Designing a minibinder for an AraC/XylS-type helix-turn-helix domain

How can a small protein grip a helical surface where oily and aromatic side chains lie among charged ones? It has to cover the nonpolar patches without stranding polar groups away from water. That was the problem posed by this target, an HTH araC/xylS-type domain-containing protein from Pedobacter.

The target sequence, possibly a single domain of that protein: MQSLFLILNRNRPDGAAKYDRTRSSRFSELVHFIHEHIYEHEKIQSAALAERFGFSVNYLGAFFKRETGQTLRNYIQAYKIELIRNRLSYSTLPIKVISTELGFTDLSHFNKYVRRLTGKSPGKYRSALRSS

The starting binder, 73 residues long: QNEEILEKAKQMLEELREKSPALGRIAVYLIEYESEKHDPDSEEFAEIAMQHVEFLFRLFLEQNDDDDDDDDQ

Computed backbone of the complex, before any changes:
């Protein structure tokens, strides 16, 4: 654990770690909430996030991009596909079961979503991940 | 086992911080949050920390690959 503790201590921005613990905590809570509710679409809409965390919608977008270098939309999309990748790589469950566990109620929508983001159906994507 | 996972995560996090300080900062925030909920000596924490670093490193790489595929290797 010492190595990771050293990483955490060295990774604090100059001055920011000393002065704005409340803003860092709110940012961490925002990111964690996105990760926790990633497939609960209504909860991670910009308006819902802004209301929950006390931002205007315009400020939320600017804040997120300033803190991360990524738009909120791009970050959410990237994390959604990362979860799909992990479940397809490390689970033997049928595609339908995985789609339901990720909050999709319509397998056809899940198939289209994965194809749009990866270029492959979920089954083909799983095969490609396991072949690598 | 846990030492190998954490050492790899440390190396990737340091590289990510150099290449994308913003994504490195996200990785640190996520890992700090998880350290409050897990035993820092557990295999579960080591795997979660590694998963966060891998996600953000992949996000960095895929973003740059899309921009630079026209140029070369």
């Amino acid at each position: 654990m010492q190595s990771l503790f050293l990483i955490l201590n060295r990774n604090r921005p100059d001055g920011a770690a000393k002065y704005d613990r409340t803003r860092s905590s709110r940012f961490s809570e925002l990111v964690h909430f996105i990760h926790e509710h990633i497939y609960e679409h209504e909860k991670i809409q910009s308006a819902a996030l802004a209301e929950r965390f006390g931002f205007s919608v315009n400020y939320l977008g600017a804040f997120f991009k300033r803190e991360t270098g990524q738009t909120l939309r791009n970050y959410i999309q990237a994390y959604k596909i990362e979860l799909i990748r992990n479940r397809l790589s490390y689970s033997t469950l049928p595609i339908k079961v995985i789609s339901t566990e990720l909050g999709f109620t319509d397998l056809s929508h899940f198939n289209k979503y994965v194809r749009r983001l990866t270029g492959k159906s979920p089954g083909k994507y799983r095969s490609a991940l396991r072949s690598s | 086992q846990n030492e190998e996972i954490l050492e790899k995560a440390k190396q990737m996090l340091e590289e990510l911080r150099e290449k994308s300080p913003a994504l490195g900062r996200i990785a640190v925030y996520l890992i700090e949050y998880e350290s409050e909920k897990h035993d820092p000596d557990s295999e579960e924490f080591a795997e979660i920390a590694m998963q966060h670093v891998e996600f953000l490193f992949r996000l960095f790489l895929e973003q740059n690959d899309d921009d630079d595929d026209d140029d070369d290797q």

Every structure and outcome here was computed, and no binding was measured. In the starting model, binder helix 1 lay by the target's N-terminal stretch, helix 2 crossed target F27 to H35, and helix 3 ran along target Q70 to R85. Each candidate was made from the best design so far and compared with it.

The first candidate combined K10->E in helix 1 with A22->K, L30->A and E34->I in helix 2. K10 had rested on target S3, A22 on T68, and L30 on V31 and H35, while E34 grazed H32. The predicted effect was negative, and no reliable pose emerged. Shortening the leucine may have left a nonpolar gap, but no mutation could be singled out.

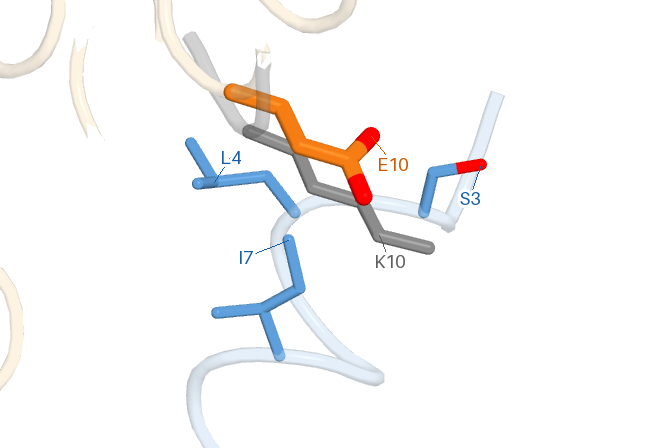
K10->E near target S3, L4 and I7, with the old side chain gray, the new one orange and the target's residues blue. Dashes in these pictures mark polar contacts in a single prediction; the discussion ignores those that don't recur across predictions.

Next came R17->E in helix 1, A22->Q and Y33->D in helix 2, and P40->V in a loop. R17 had sat near the like-charged target R10, and the others had touched target T68, H32 and M1, respectively. The set was predicted to be neutral and was not kept. Q22 hydrogen-bonded to the backbone of target R66 and the repulsion disappeared, but D33 and V40 made only glancing contacts, so gains and losses may have cancelled.

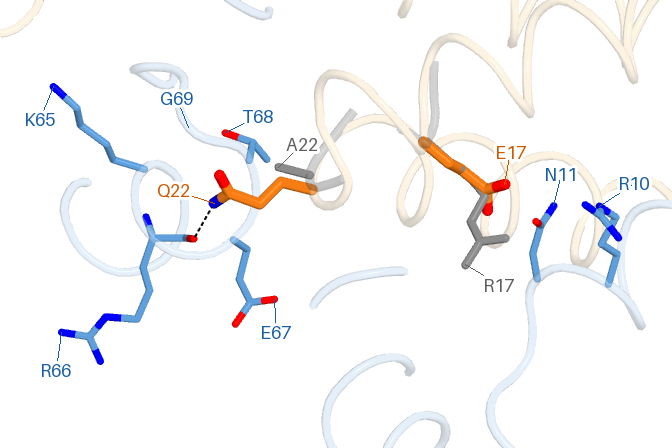
A22->Q and R17->E with target R10, N11 and K65 to G69.

F55->M changed a helix 3 ring that nestled among target H35, Y75, A78, Y79 and E82. The result was a predicted loss, with no dependable pose. Methionine is hydrophobic too, but its flexible chain probably could not replace a flat ring among aromatic neighbors.

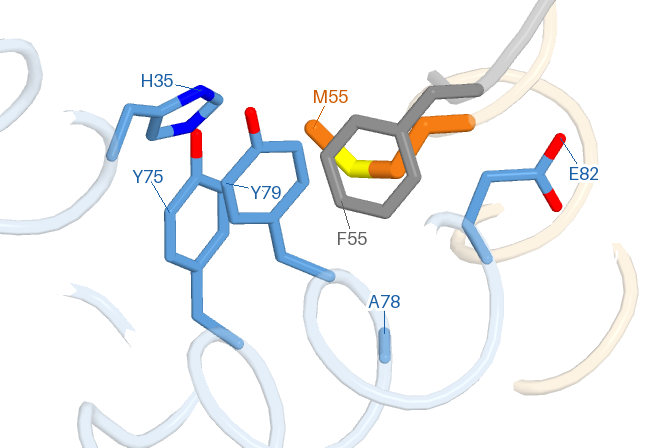
F55->M among target H35, Y75, A78, Y79 and E82.

Another candidate carried E14->T, R17->S, Y29->F and L56->V, spanning the three helices. E14 had brushed target I7, R17 lay near R10, Y29 covered S24, F27 and S28, and L56 skimmed Y75. The combination was predicted to be deleterious. Its placement was too uncertain for contacts to explain why.

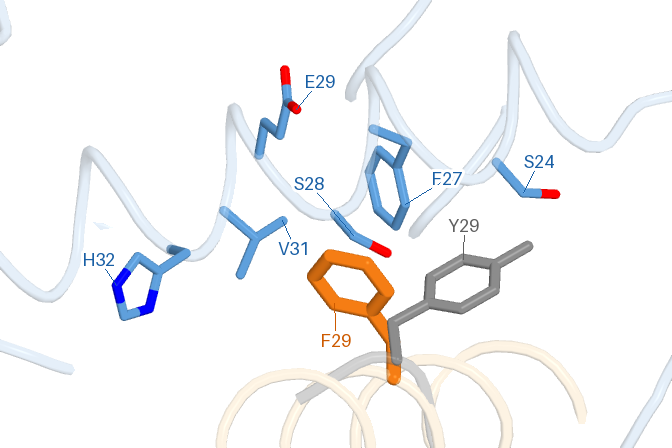
Y29->F, laid onto the earlier design's pose, with target S24, F27, S28 and H32.

F55->S returned to the ring lodged by target H35, Y75 and Y79. The predicted loss was large, again without a trustworthy pose. Small, polar serine presumably left bare a surface that methionine could at least partly cover.

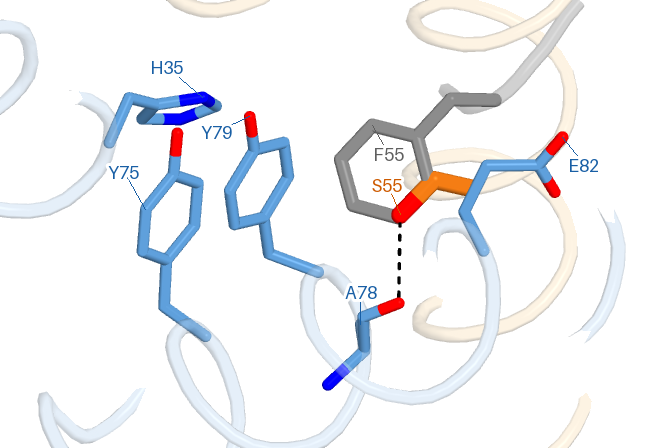
F55->S among target H35, Y75, A78, Y79 and E82.

F55->M was then joined by E7->D, K10->E and A22->D. E7, in helix 1, had no steady partner, K10 touched target S3, and A22 touched T68. The predicted effect was strongly negative, and the pose was unresolved. The drop exceeded that for F55->M alone, perhaps because aspartate supports helices poorly.

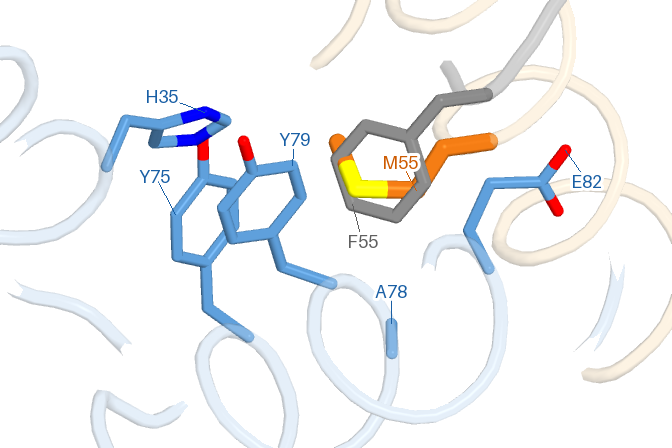
F55->M with target H35, Y75 and Y79.

I26->T altered a helix 2 residue lying against target F27 and T68. It was predicted to be beneficial, and this became the best design so far. T26 kept the contact with target F27. Elsewhere, binder V28 reached target L8, the backbone of Y29 hydrogen-bonded to H32, and Y33 hydrogen-bonded to E36. The smaller, still branched side chain may have let the helix seat better.

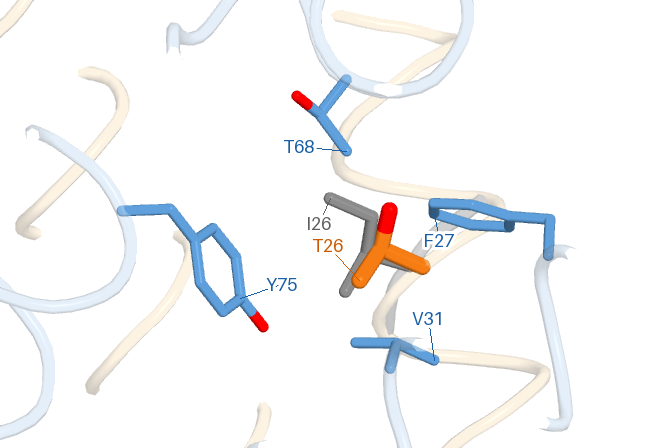
I26->T beside target F27, V31, T68 and Y75.

On that background came L13->I in helix 1 and R25->K, V28->I and E32->F in helix 2. L13 and R25 had lightly touched target L4 and E67, V28 rested on L8, and E32 formed a salt bridge with R12. Together they gave a predicted loss. K25 paired with target E67 and I28 spread onto I7 and N11, but F32 merely leaned on R12, and the hydrogen bonds to H32 and E36 vanished. The extra packing apparently did not repay the lost polar interactions.

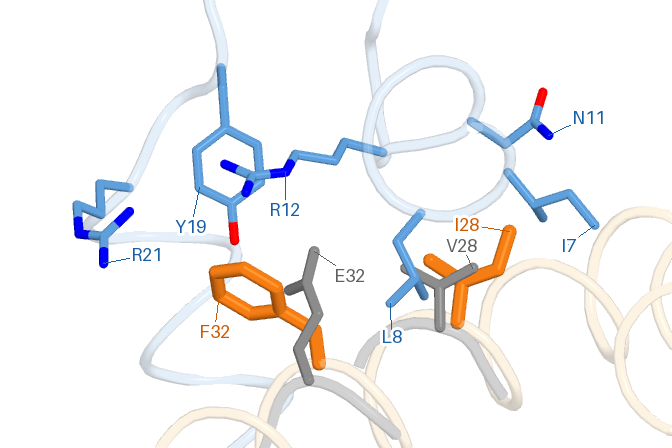
E32->F and V28->I with target I7, L8, N11, R12 and Y19.

K10->E was then tested alone, with the lysine now lying on target I7. The predicted effect was negligible, and the mutation was left out. E10 touched target L4 instead, and binder V28 lost L8. Charge at this position seemed to matter little.

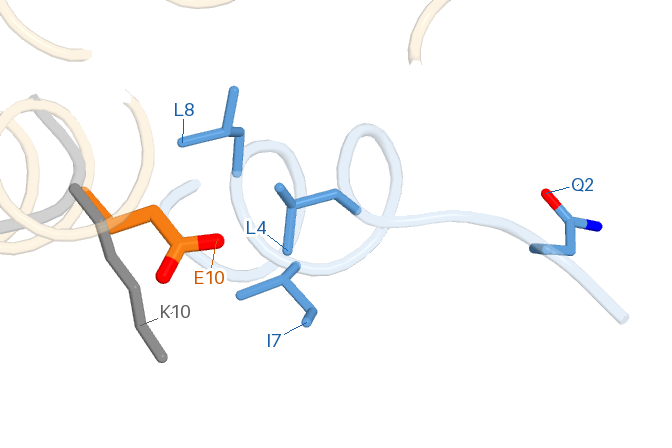
K10->E near target Q2, L4, I7 and L8.

Y29->I replaced a helix 2 tyrosine that hydrogen-bonded to target S24, lay over F27 and S28, and bonded to H32 through its backbone. The predicted effect was positive, making this the best design so far. I29 packed against target F27, S28 and H32, although the hydrogen bonds were gone and binder S35 left target F5. A compact, branched shape probably suited this spot better than a long ring.

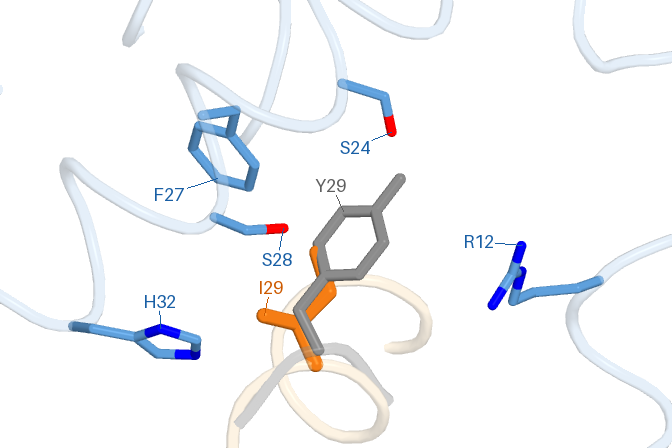
Y29->I with target S24, F27, S28 and H32.

I29->F then changed that isoleucine, seated on target F27, S28 and H32. It was predicted to be strongly deleterious. F29 held on to target F27 only. Shape seemingly mattered more than hydrophobicity: phenylalanine brought back tyrosine's bulk without the hydroxyl that had bonded to target S24.

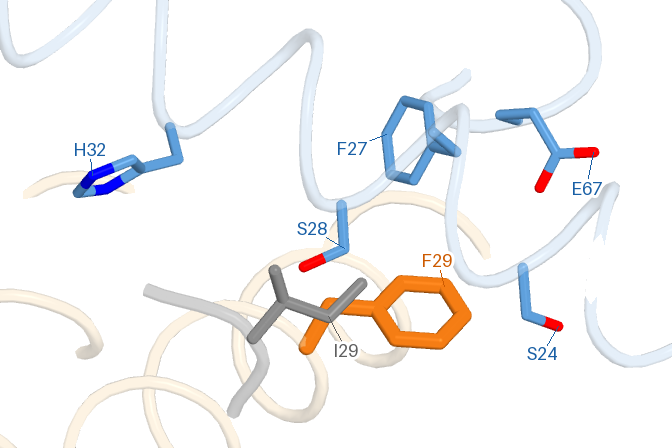
I29->F with target S24, F27, S28 and H32.

R58->E reversed a helix 3 charge that formed a salt bridge with target E82 while lying against the like-charged R85. A predicted loss followed, and the pose shifted. E58 paired with target R85 but now faced repulsion from E82. The two pairings were evidently not interchangeable, perhaps because arginine's longer chain also supplied packing.

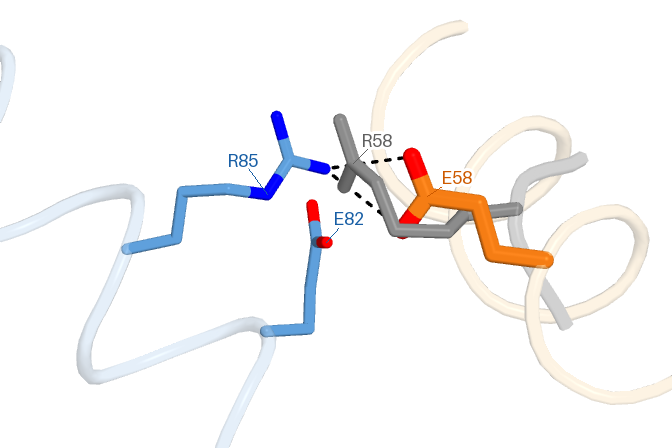
R58->E with target E82 and R85.

D71->N removed a charge from the binder's acidic tail, where the aspartate had no lasting target contact. It was predicted to be neutral and was not retained. N71 found no partner either, as seemed reasonable so far from the interface.

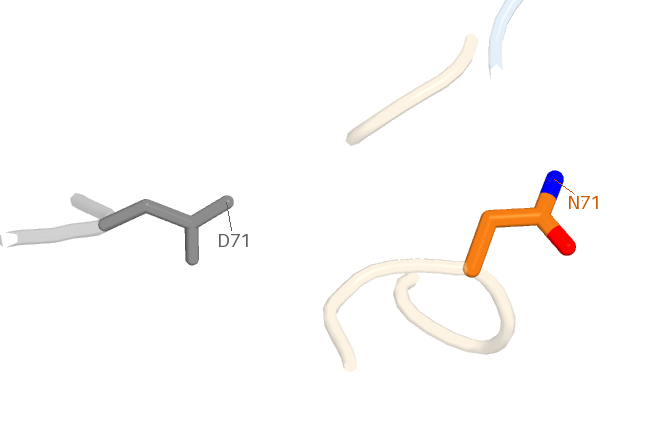
D71->N, with the old binder laid onto the new pose and no target residue close enough to draw.

D41->W put a large ring at a loop position that had just brushed target M1. No appreciable change was predicted, and the aspartate stayed. W41 lay across target M1, Q2 and S3, but a probably mobile chain end may offer little to hold.

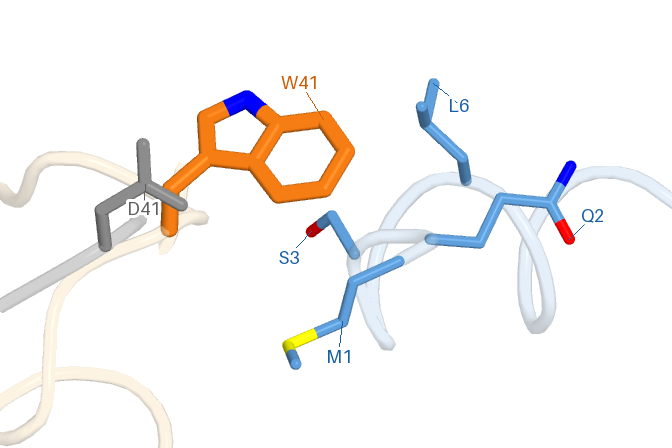
D41->W beside target M1, Q2, S3 and L6.

The next candidate combined I29->T, L30->N, P40->L and Q63->F. I29 had packed against target F27, S28 and H32, L30 against V31 and H35, and P40 against M1, while Q63, in helix 3, hydrogen-bonded to Q70 and the G69 backbone. The predicted effect was negative. T29 no longer reached target H32, N30 traded its packing for a hydrogen bond to Y75, and L40 hardly touched M1. F63 moved to target N74 and Q77, and binder F55 lost H35. Making helix 2 more polar here was a plausible cause, though an unproven one.

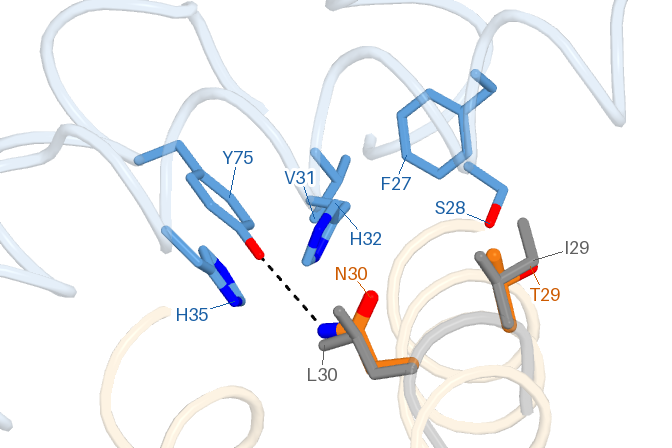
I29->T and L30->N with target F27, S28, V31, H32, H35 and Y75.

T26->S and I31->L in helix 2 were tried with Q51->D and Q63->Y in helix 3. In the current model T26 touched target Y75, I31 touched L8, Q51 grazed E82 and N86, and Q63 bonded to G69 and Q70. The outcome was a large predicted loss. In a shifted pose, S26 met target F27 and the E67 backbone and L31 added L4, but D51 had no steady partner and Y63 made no hydrogen bonds. Binder I29 left target H32, and both L30 and F55 left H35, suggesting that the central packing had loosened.

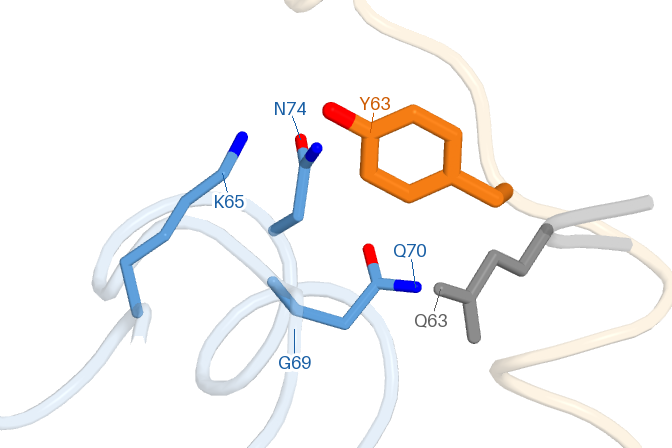
Q63->Y near target K65, G69, Q70 and N74.

Another set joined K10->E, A22->K, Q51->F and Q63->E. K10 had lain on target S3 and I7, A22 on T68, and Q51 at the edge of E82 and N86, while Q63 bonded to G69 and Q70. This was a predicted gain, and all four mutations were kept. The pose shifted, with F51 packing against target Y79, E82, L83 and N86. K22 hydrogen-bonded to the backbone of target R66 and lay along E67 and T68, E63 kept a bond to Q70, and E10 only skimmed Q2. Added coverage by F51 and K22 was a likely explanation, though neither was tested alone.

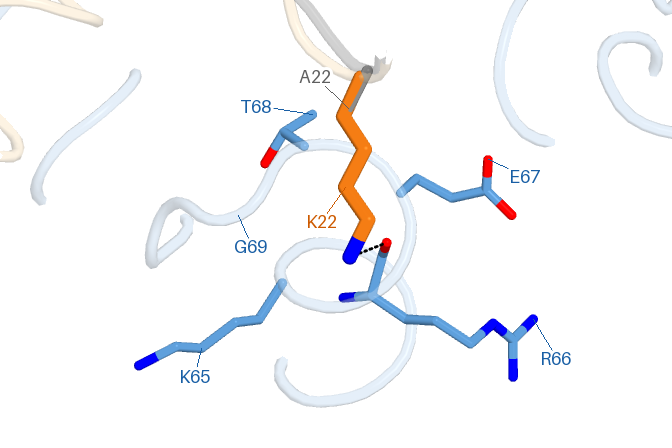
A22->K with target K65, R66, E67, T68 and G69.

That candidate was the best overall, with a confidently modelled interface and a large predicted gain over the start. It carried K10->E, A22->K, I26->T, Y29->I, Q51->F and Q63->E.

The final sequence: QNEEILEKAEQMLEELREKSPKLGRTAVILIEYESEKHDPDSEEFAEIAMFHVEFLFRLFLEENDDDDDDDDQ

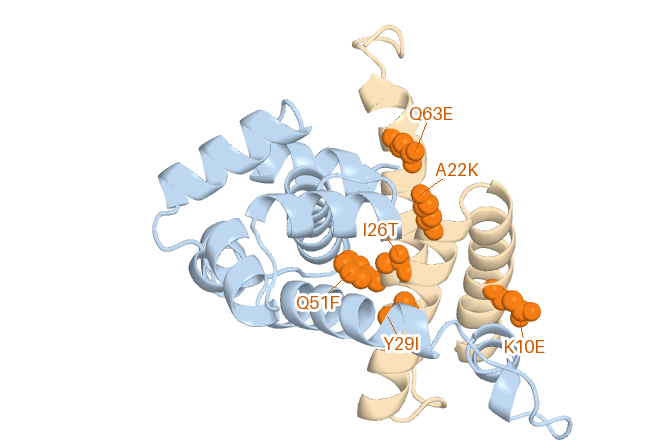
The whole final complex, target pale blue and binder pale orange, with side chains that differ from the start as orange spheres.

What did this target want? The predictions favored an interface carried by binder helices 2 and 3. The clearest preferences were phenylalanine at 55 among target H35, Y75 and Y79, threonine at 26 by F27, compact isoleucine at 29 against F27, S28 and H32, and arginine at 58 facing E82. Evidence from combined mutations also pointed to leucine at 30, a ring at 51, lysine at 22 and a polar partner for target Q70 at 63.

The predictions argued against losing the ring at 55, placing phenylalanine at 29 or reversing the charge at 58, and less certainly against shortening L30 or putting aromatics at 63. Mutations at binder positions 10, 41 and 71 offered no predicted benefit on their own.